# Minibinder variants against Gamma-2-syntrophin-like

Target, Gamma-2-syntrophin-like: MCSWQGEMLCFTVDFALGFTCFDSKTKNVLWRFKFSQLKGSSDDGKTRVKLLFQNLDTKQIETKELEFQDLTVVLHCIHSFIAAKVASVDPVFIDSQSIARKHTYSH
Starting minibinder: PPYFINFFFYILKLIVLKLLKRGGGKEKEELEELLEEIEENGSSEEEMIEYLRKASNSSSVAEIILEYWEKLQ

Co-folded model of the target and the binder:
Amino acid sequence: MCSWQGEMLCFTVDFALGFTCFDSKTKNVLWRFKFSQLKGSSDDGKTRVKLLFQNLDTKQIETKELEFQDLTVVLHCIHSFIAAKVASVDPVFIDSQSIARKHTYSH
Amino acid sequence: PPYFINFFFYILKLIVLKLLKRGGGKEKEELEELLEEIEENGSSEEEMIEYLRKASNSSSVAEIILEYWEKLQ
């Protein structure tokens, strides 16, 4: 889990929970999205980022604007967690025999 | 302004990379061509998924990528 603590907001990235933003004082969750809900980001190359999450029920994009002292570290953390999620999927559901049969015998 | 990141396409590239490591490289050109076609035929997740679904009717690699992506949801 990676965590960034601000005066008003705390932002966390967790392998199991995804993205969470909560009030720093009350600890109430303001919003939470799974990794699969993150569709894009737009940033100024400095401190400000807009995270684009898809609402699972409405399919609409909810944009969450955040500010960080070191945005590069935050974006690298997000990319790393997404890569870990992809790596965690067991490829046993992939039929390697079917792939080999369709592409005929090249070694 | 700003720098934009499409995380759906990032995930697709990661899936392709993982398939290439397991398949020994025989499907490399097909997978690379598929990624290029997806990027050319869509700019949103919905557009790219729709292209991938259509491609899966005639491409087993496209079908496998869809199964992989659905497991990540």

Every structure and every binding outcome on this page was computed from models, not measured, so each one is a prediction.

## Strand 1, helix 1 and the C-terminal tail

The first variant carried N6Y and L19Y. In the starting design, the first current lead, N6 on strand 1 only grazed the target's K39, while L19 on helix 1 lay against the target's I94. With N6Y and L19Y in place, the binder's engagement with the target was predicted to be severely impaired, and the lead was kept. The model settled on no reliable placement, so there were no new contacts to read. Tyrosine is larger than either residue it replaced and may not have been accommodated, but the pair can't be separated.

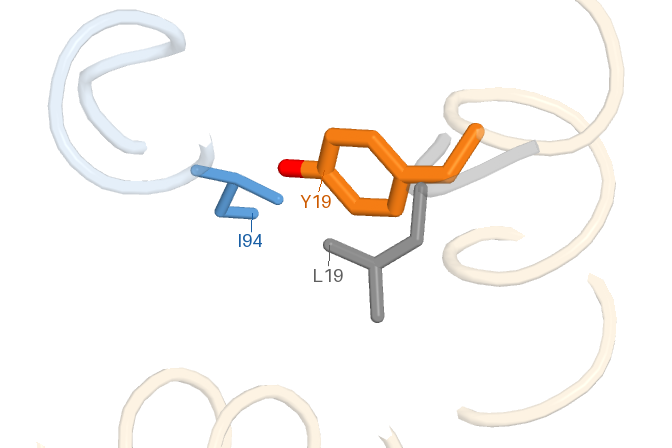
L19Y beside the target's I94, with the old side chain in gray, the new one in orange and the target in blue. Only one of the repeated predictions is pictured each time, with dashes for its possible hydrogen bonds; the text counts only contacts that most of the models share.

The next variant combined I11E on helix 1 with Q73S at the C-terminal end. I11 had packed against the target's I82, and the backbone of Q73 had hydrogen-bonded to K34. For I11E with Q73S, predicted binding was plainly lower, and the lead stayed. E11 still lay against I82, but S73 came no closer than a light touch on S36, and the Y10 side chain lost its hydrogen bond to the backbone of H79. K18 gained a contact with P91. A likely factor is that a charged glutamate suits the greasy I82 less well than isoleucine does.

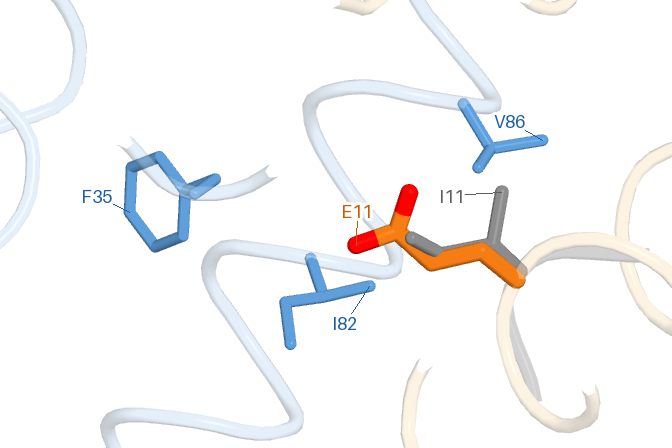
I11E, drawn with the target's F35, I82 and V86.

## Helix 3, helix 4 and the far end of helix 1

Next came E46D on helix 3 and K71W on helix 4. E46 had sat at the margin, near Q54 of the target, and K71 had made only light contact with V89 and F93. As a result of E46D and K71W, predicted affinity was lost by a wide margin, and the variant was dropped. No dependable pose emerged. E46D keeps the charge and changes little in size, whereas K71W swaps a charged chain for a bulky aromatic one, so the tryptophan is the likelier culprit, though this was not isolated.

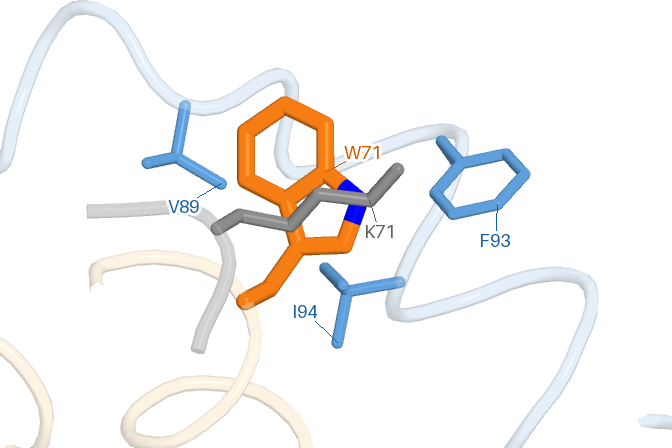
K71W, drawn with the target's V89, F93 and I94.

K18A and L72E were then tried together. The K18 side chain had hydrogen-bonded to the backbone of V86, A87 and V89 on the target, and L72 on helix 4 had packed against V86 and V89. If the binder took on K18A and L72E, its engagement was expected to be badly impaired, so the lead did not change. Again the complex had no trustworthy placement. Alanine cannot make lysine's hydrogen bonds, and glutamate puts a charge where leucine met two valines; either loss, or both, could be responsible.

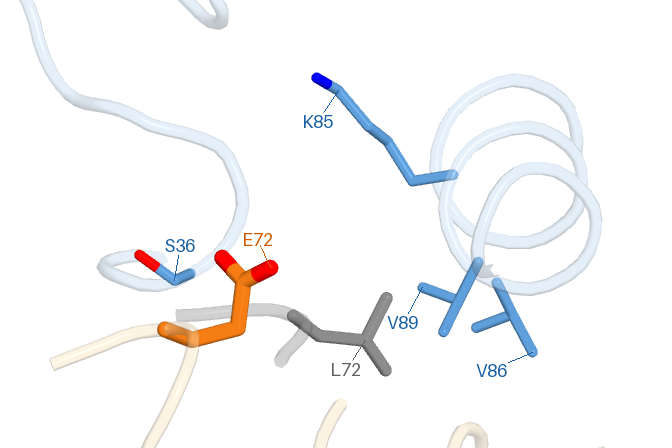
L72E, with the variant laid onto the earlier design's pose, near the target's S36, K85, V86 and V89.

## Strand 1 and helix 4

The following variant paired N6G with V61L. N6 had only a slight contact with K39, and V61 on helix 4 had no lasting contact with the target at all. For N6G with V61L, binding was predicted to be far lower, and the lead held. The model could not place this binder with confidence either. With so little contact at stake in both positions, the interface does not explain the size of the drop.

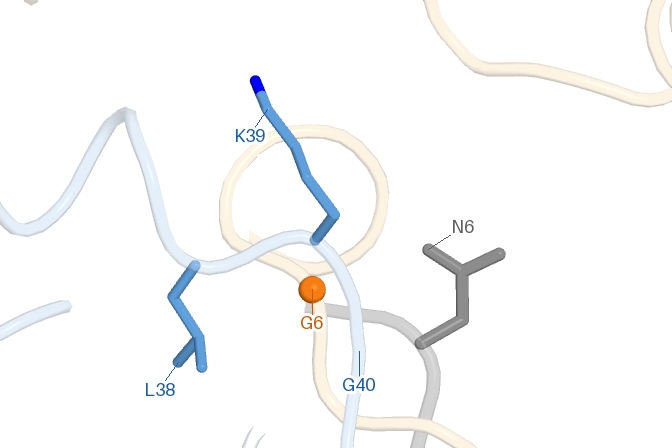
N6G, drawn with the target's L38, K39 and G40.

Y3H and K71R came next. Y3 had paired backbone to backbone with D43 and packed on D43, D44 and G45, while K71 had lightly touched V89 and F93. As a result of Y3H and K71R, predicted affinity was plainly gained, and this variant became the current lead. H3 kept the backbone pairing, added a hydrogen bond to D43 and let go of D44 and G45. R71 packed on F93. Elsewhere, R22 reached I94 and formed a salt bridge with D95, I64 met Q97, and Y10 lost its hydrogen bond to H79. Arginine keeps lysine's positive charge but is larger, which may have helped it reach F93. Which substitution brought the gain is unknown.

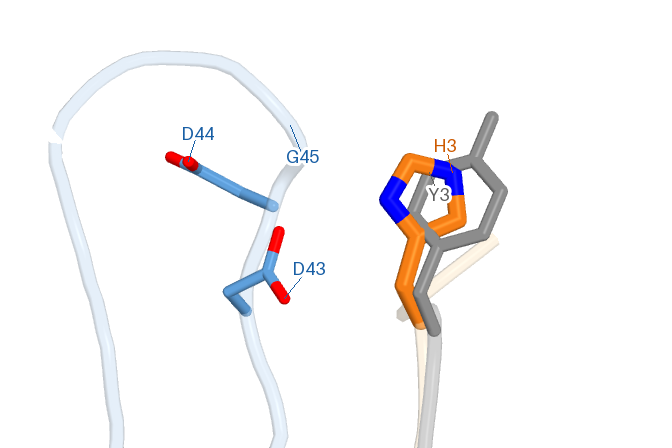
Y3H, drawn with the target's D43, D44 and G45.

On this new lead, I5S was combined with L72R. I5 had paired backbone to backbone with S41 and packed on H79, and L72 had packed on V86 and V89. With I5S and L72R, engagement with the target was predicted to be severely impaired, and the lead remained. S5 kept its backbone pairing but lost H79. R72 left the valines for S36 and came close to K39, a residue of like charge. The side chains of Y10 and K18 gained hydrogen bonds to the backbone of H79 and V86, which evidently did not compensate. The probable reason is the loss of greasy contact at both positions.

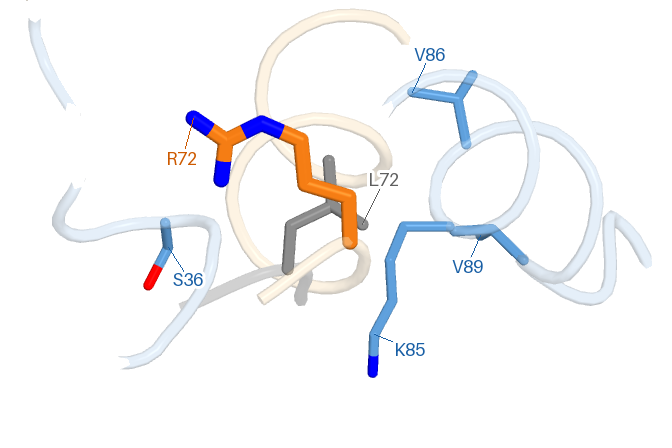
L72R, drawn with the target's S36, K85, V86 and V89.

## Strand 1 and the start of helix 1

The next variant held I5L and E27L. I5 made the same S41 pairing and H79 contact as before, and E27, in a loop, had no steady contact with the target. For I5L with E27L, predicted binding was lower, and the lead was retained. L5 preserved both of I5's contacts, and L27 gained one with H103, while F7 lost its contact with H79. That single loss is a thin explanation, so the cause remains open.

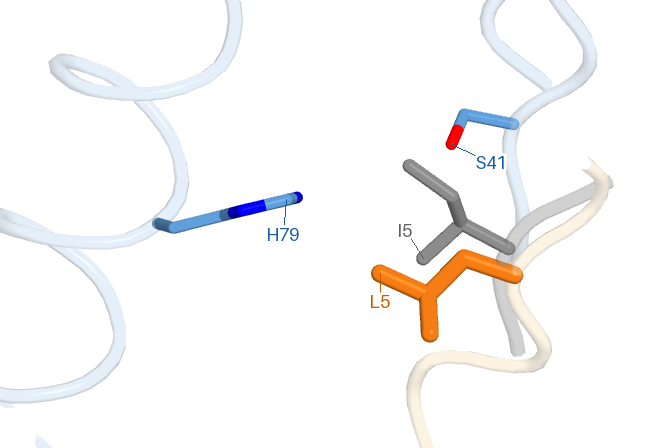
I5L, drawn with the target's S41 and H79.

F7L and E67N followed. F7, at the start of helix 1, had packed on L38, K39, G40, S41, I78, H79 and I82, with a backbone pairing to K39; E67 on helix 4 had packed on F93. As a result of F7L and E67N, predicted affinity was lost heavily, and the lead stood. L7 kept the backbone pairing but touched only L38, K39 and I82, and N67 had no steady contact. Leucine is smaller than phenylalanine and not aromatic, which probably left much of this surface uncovered.

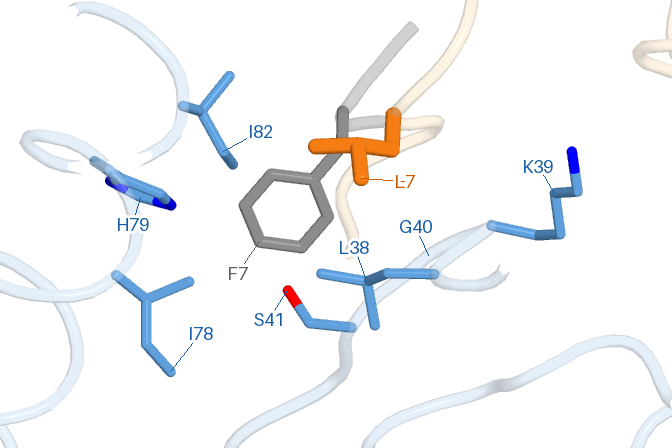
F7L, drawn with the target's L38, K39, G40, S41, I78, H79 and I82.

Further along helix 1, L14A was joined by I15L. L14 had packed on A83 and V86, and I15 had brushed V86. If the binder took on L14A and I15L, its engagement was expected to be greatly impaired, so neither was carried forward. A14 reached only V86, L15 had no steady contact, and the whole binder shifted: H3 lost its pairing with D43, and I5 paired with G40 instead of S41. Alanine is probably too small to fill leucine's place here.

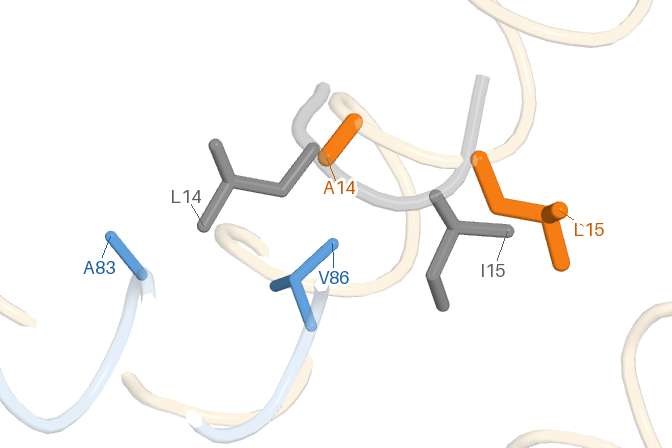
L14A and I15L, drawn with the target's A83 and V86.

F7L was tried again, this time with R22N. F7 had the same broad contacts as before, and R22 had packed on P91 and I94 and bridged to D95. For F7L with R22N, binding was predicted to be far lower, and the lead was unchanged. L7 kept the K39 pairing and touched L38, K39, G40 and I82, but lost S41, I78 and H79. N22 had no steady contact, having given up the charge that met D95. Two different partners now accompanied F7L in large predicted losses, which fits a need for the larger aromatic ring.

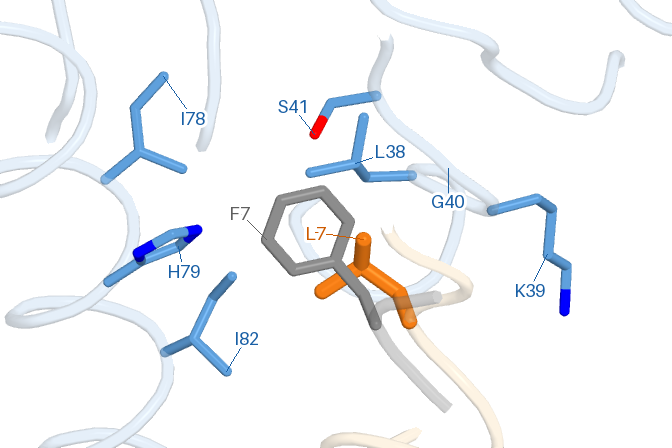
F7L in the variant with R22N, drawn with the target's L38, K39, G40, S41, I78, H79 and I82.

## Loops, strand 1 and helix 4

E27D and Q73V made up the next variant. E27 had no steady contact, and Q73 lightly touched S36 and K39. As a result of E27D and Q73V, predicted affinity was largely lost, and the lead was kept. V73 packed on S36, and D27 still met nothing. E45 lost its packing on K39 and I64 its contact with Q97. These modest changes do not account for so large a fall.

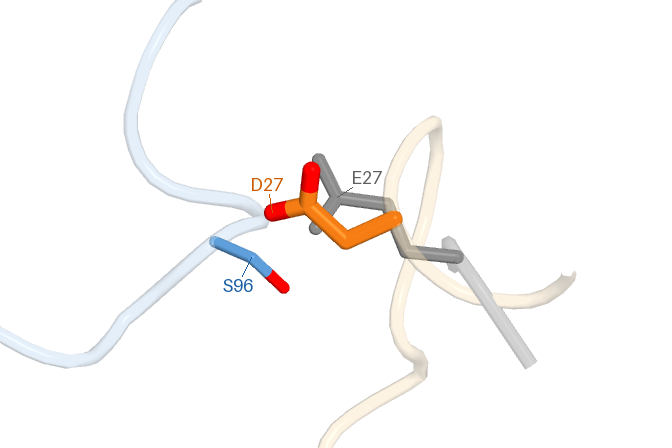
E27D near the target's S96, with the old binder laid onto the new pose.

H3Y, which restored the original tyrosine, was then paired with F7K. H3 had its backbone pairing and further hydrogen bond with D43, and F7 its wide set of contacts. With H3Y and F7K, engagement was predicted to be plainly impaired, and the lead stayed. Y3 kept the pairing and packed on D43 and G45. K7 kept its own pairing with K39, and its side chain hydrogen-bonded to the backbone of F35 and L38, but contact with G40, S41, I78, H79 and I82 was gone. Lysine lacks the aromatic ring and is charged, a likely poor match for the greasy part of this surface.

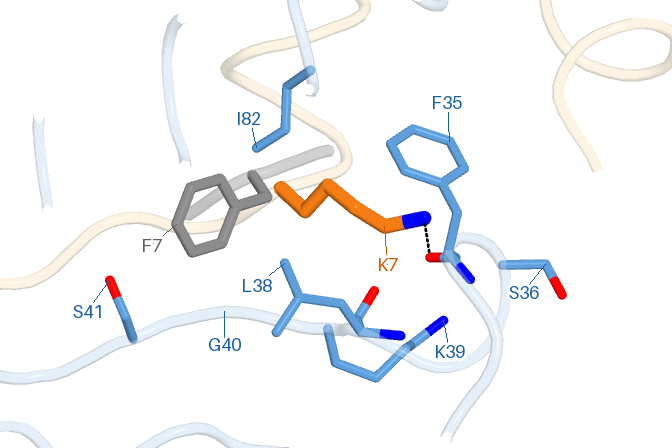
F7K, drawn with the target's F35, S36, L38, K39, G40, S41 and I82.

H3Y returned with E30M. H3 had the same contacts with D43, and E30 on helix 2 had no steady contact. For H3Y with E30M, predicted binding was steady, so the lead was not replaced. Y3 kept the pairing and packed on D44 and G45, M30 touched nothing lasting, and E45 lost its packing on K39. Both residues preserve the backbone pairing at position 3, which may be why the swap mattered little.

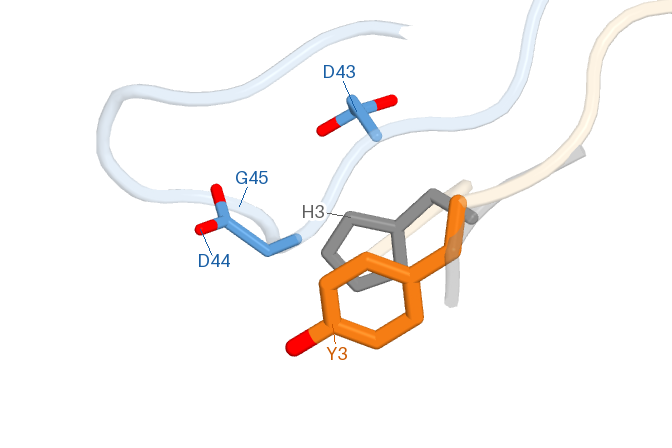
H3Y, drawn with the target's D43, D44 and G45.

F8A and Y68M came next. F8 on helix 1 had barely met K39. Y68 on helix 4 had packed on V86, V89, F93 and I94, and its side chain had hydrogen-bonded to the backbone of V86. As a result of F8A and Y68M, predicted affinity was plainly gained, and this variant became the current lead. A8 still grazed K39, and M68 packed on V89 and P91. K18 gained a hydrogen bond to the backbone of V86, L72 a contact with K85, and the Q73 backbone a hydrogen bond to S36. R22 lost I94 and D95, and I64 lost Q97. Methionine stays greasy without the ring, but the mixed contacts do not show which substitution helped.

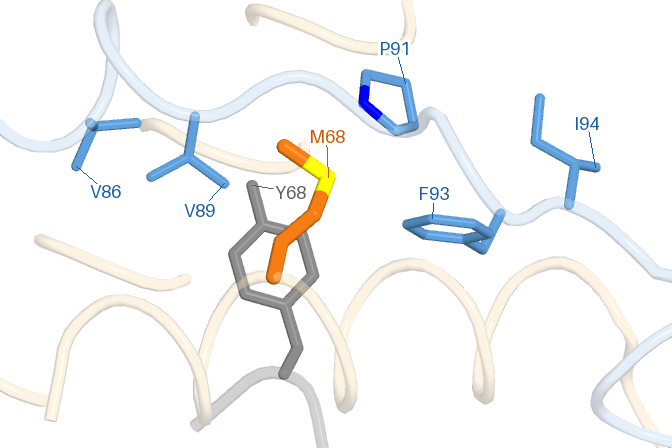
Y68M, drawn with the target's V86, V89, P91, F93 and I94.

I5M was next combined with E63R. I5 again paired with S41 and packed on H79, while E63 on helix 4 had no steady contact. With I5M and E63R, engagement was predicted to be preserved, neither better nor worse, so the lead stayed. M5 kept the backbone pairing but lost H79, and R63 met nothing lasting. H3 gained packing on D43, and F4 lost G40. Methionine is still greasy, which may be why so little changed.

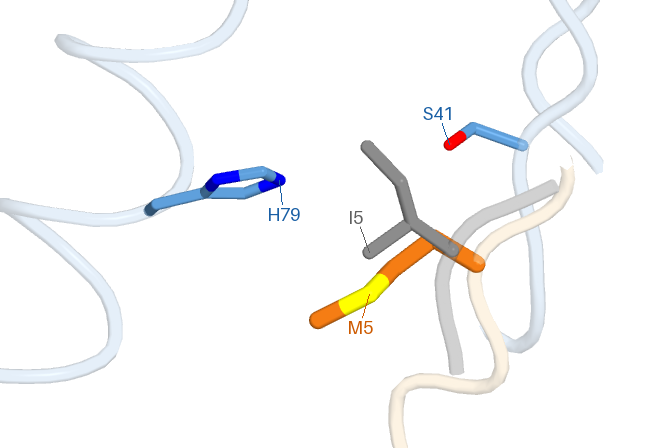
I5M, drawn with the target's S41 and H79.

## The best design

The overall best was the variant with F8A and Y68M, built on Y3H and K71R. It was predicted to bind far better than the starting design.

Final design: PPHFINFAFYILKLIVLKLLKRGGGKEKEELEELLEEIEENGSSEEEMIEYLRKASNSSSVAEIILEMWERLQ

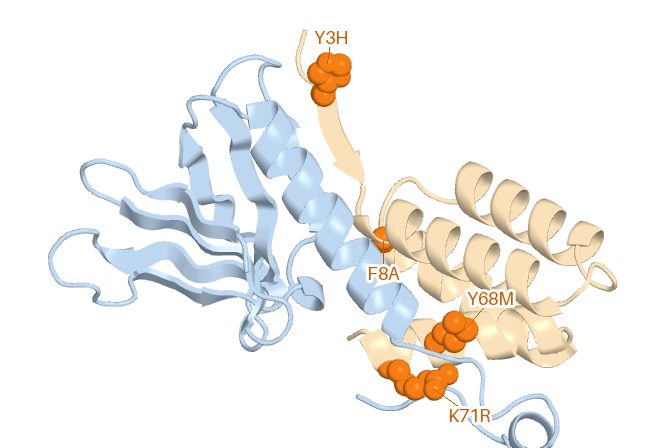
The whole final complex, with the target in pale blue, the binder in pale orange and the side chains that differ from the start as orange spheres.

## What this target wants from a binder

The predictions favor a strand that pairs with the target's backbone at D43 and S41, through positions 3 and 5. Position 3 accepted histidine or tyrosine. Position 5 seems to want a greasy side chain: isoleucine and methionine fared alike, while leucine and especially serine came with losses, always alongside another substitution.

Position 7 has the clearest preference. Phenylalanine covers the surface from L38 to S41 and on to I78, H79 and I82, and every variant with leucine or lysine there was predicted to be weaker. Along helix 1, greasy residues at 11 and 14 suit I82, A83 and V86, and a lysine at 18 suits the exposed backbone of V86, A87 and V89, though each was tested only in company.

On helix 4, leucine at 72 suits V86 and V89, and both charged replacements accompanied large predicted losses. Methionine at 68 and arginine at 71 belong to the best design, but their separate worth is unproven. Charge facing the greasy helix surface, and small side chains at 7 or 14, are best avoided. Position 6 also calls for caution, since both variants that changed it failed to give a reliable pose, for reasons the contacts do not reveal.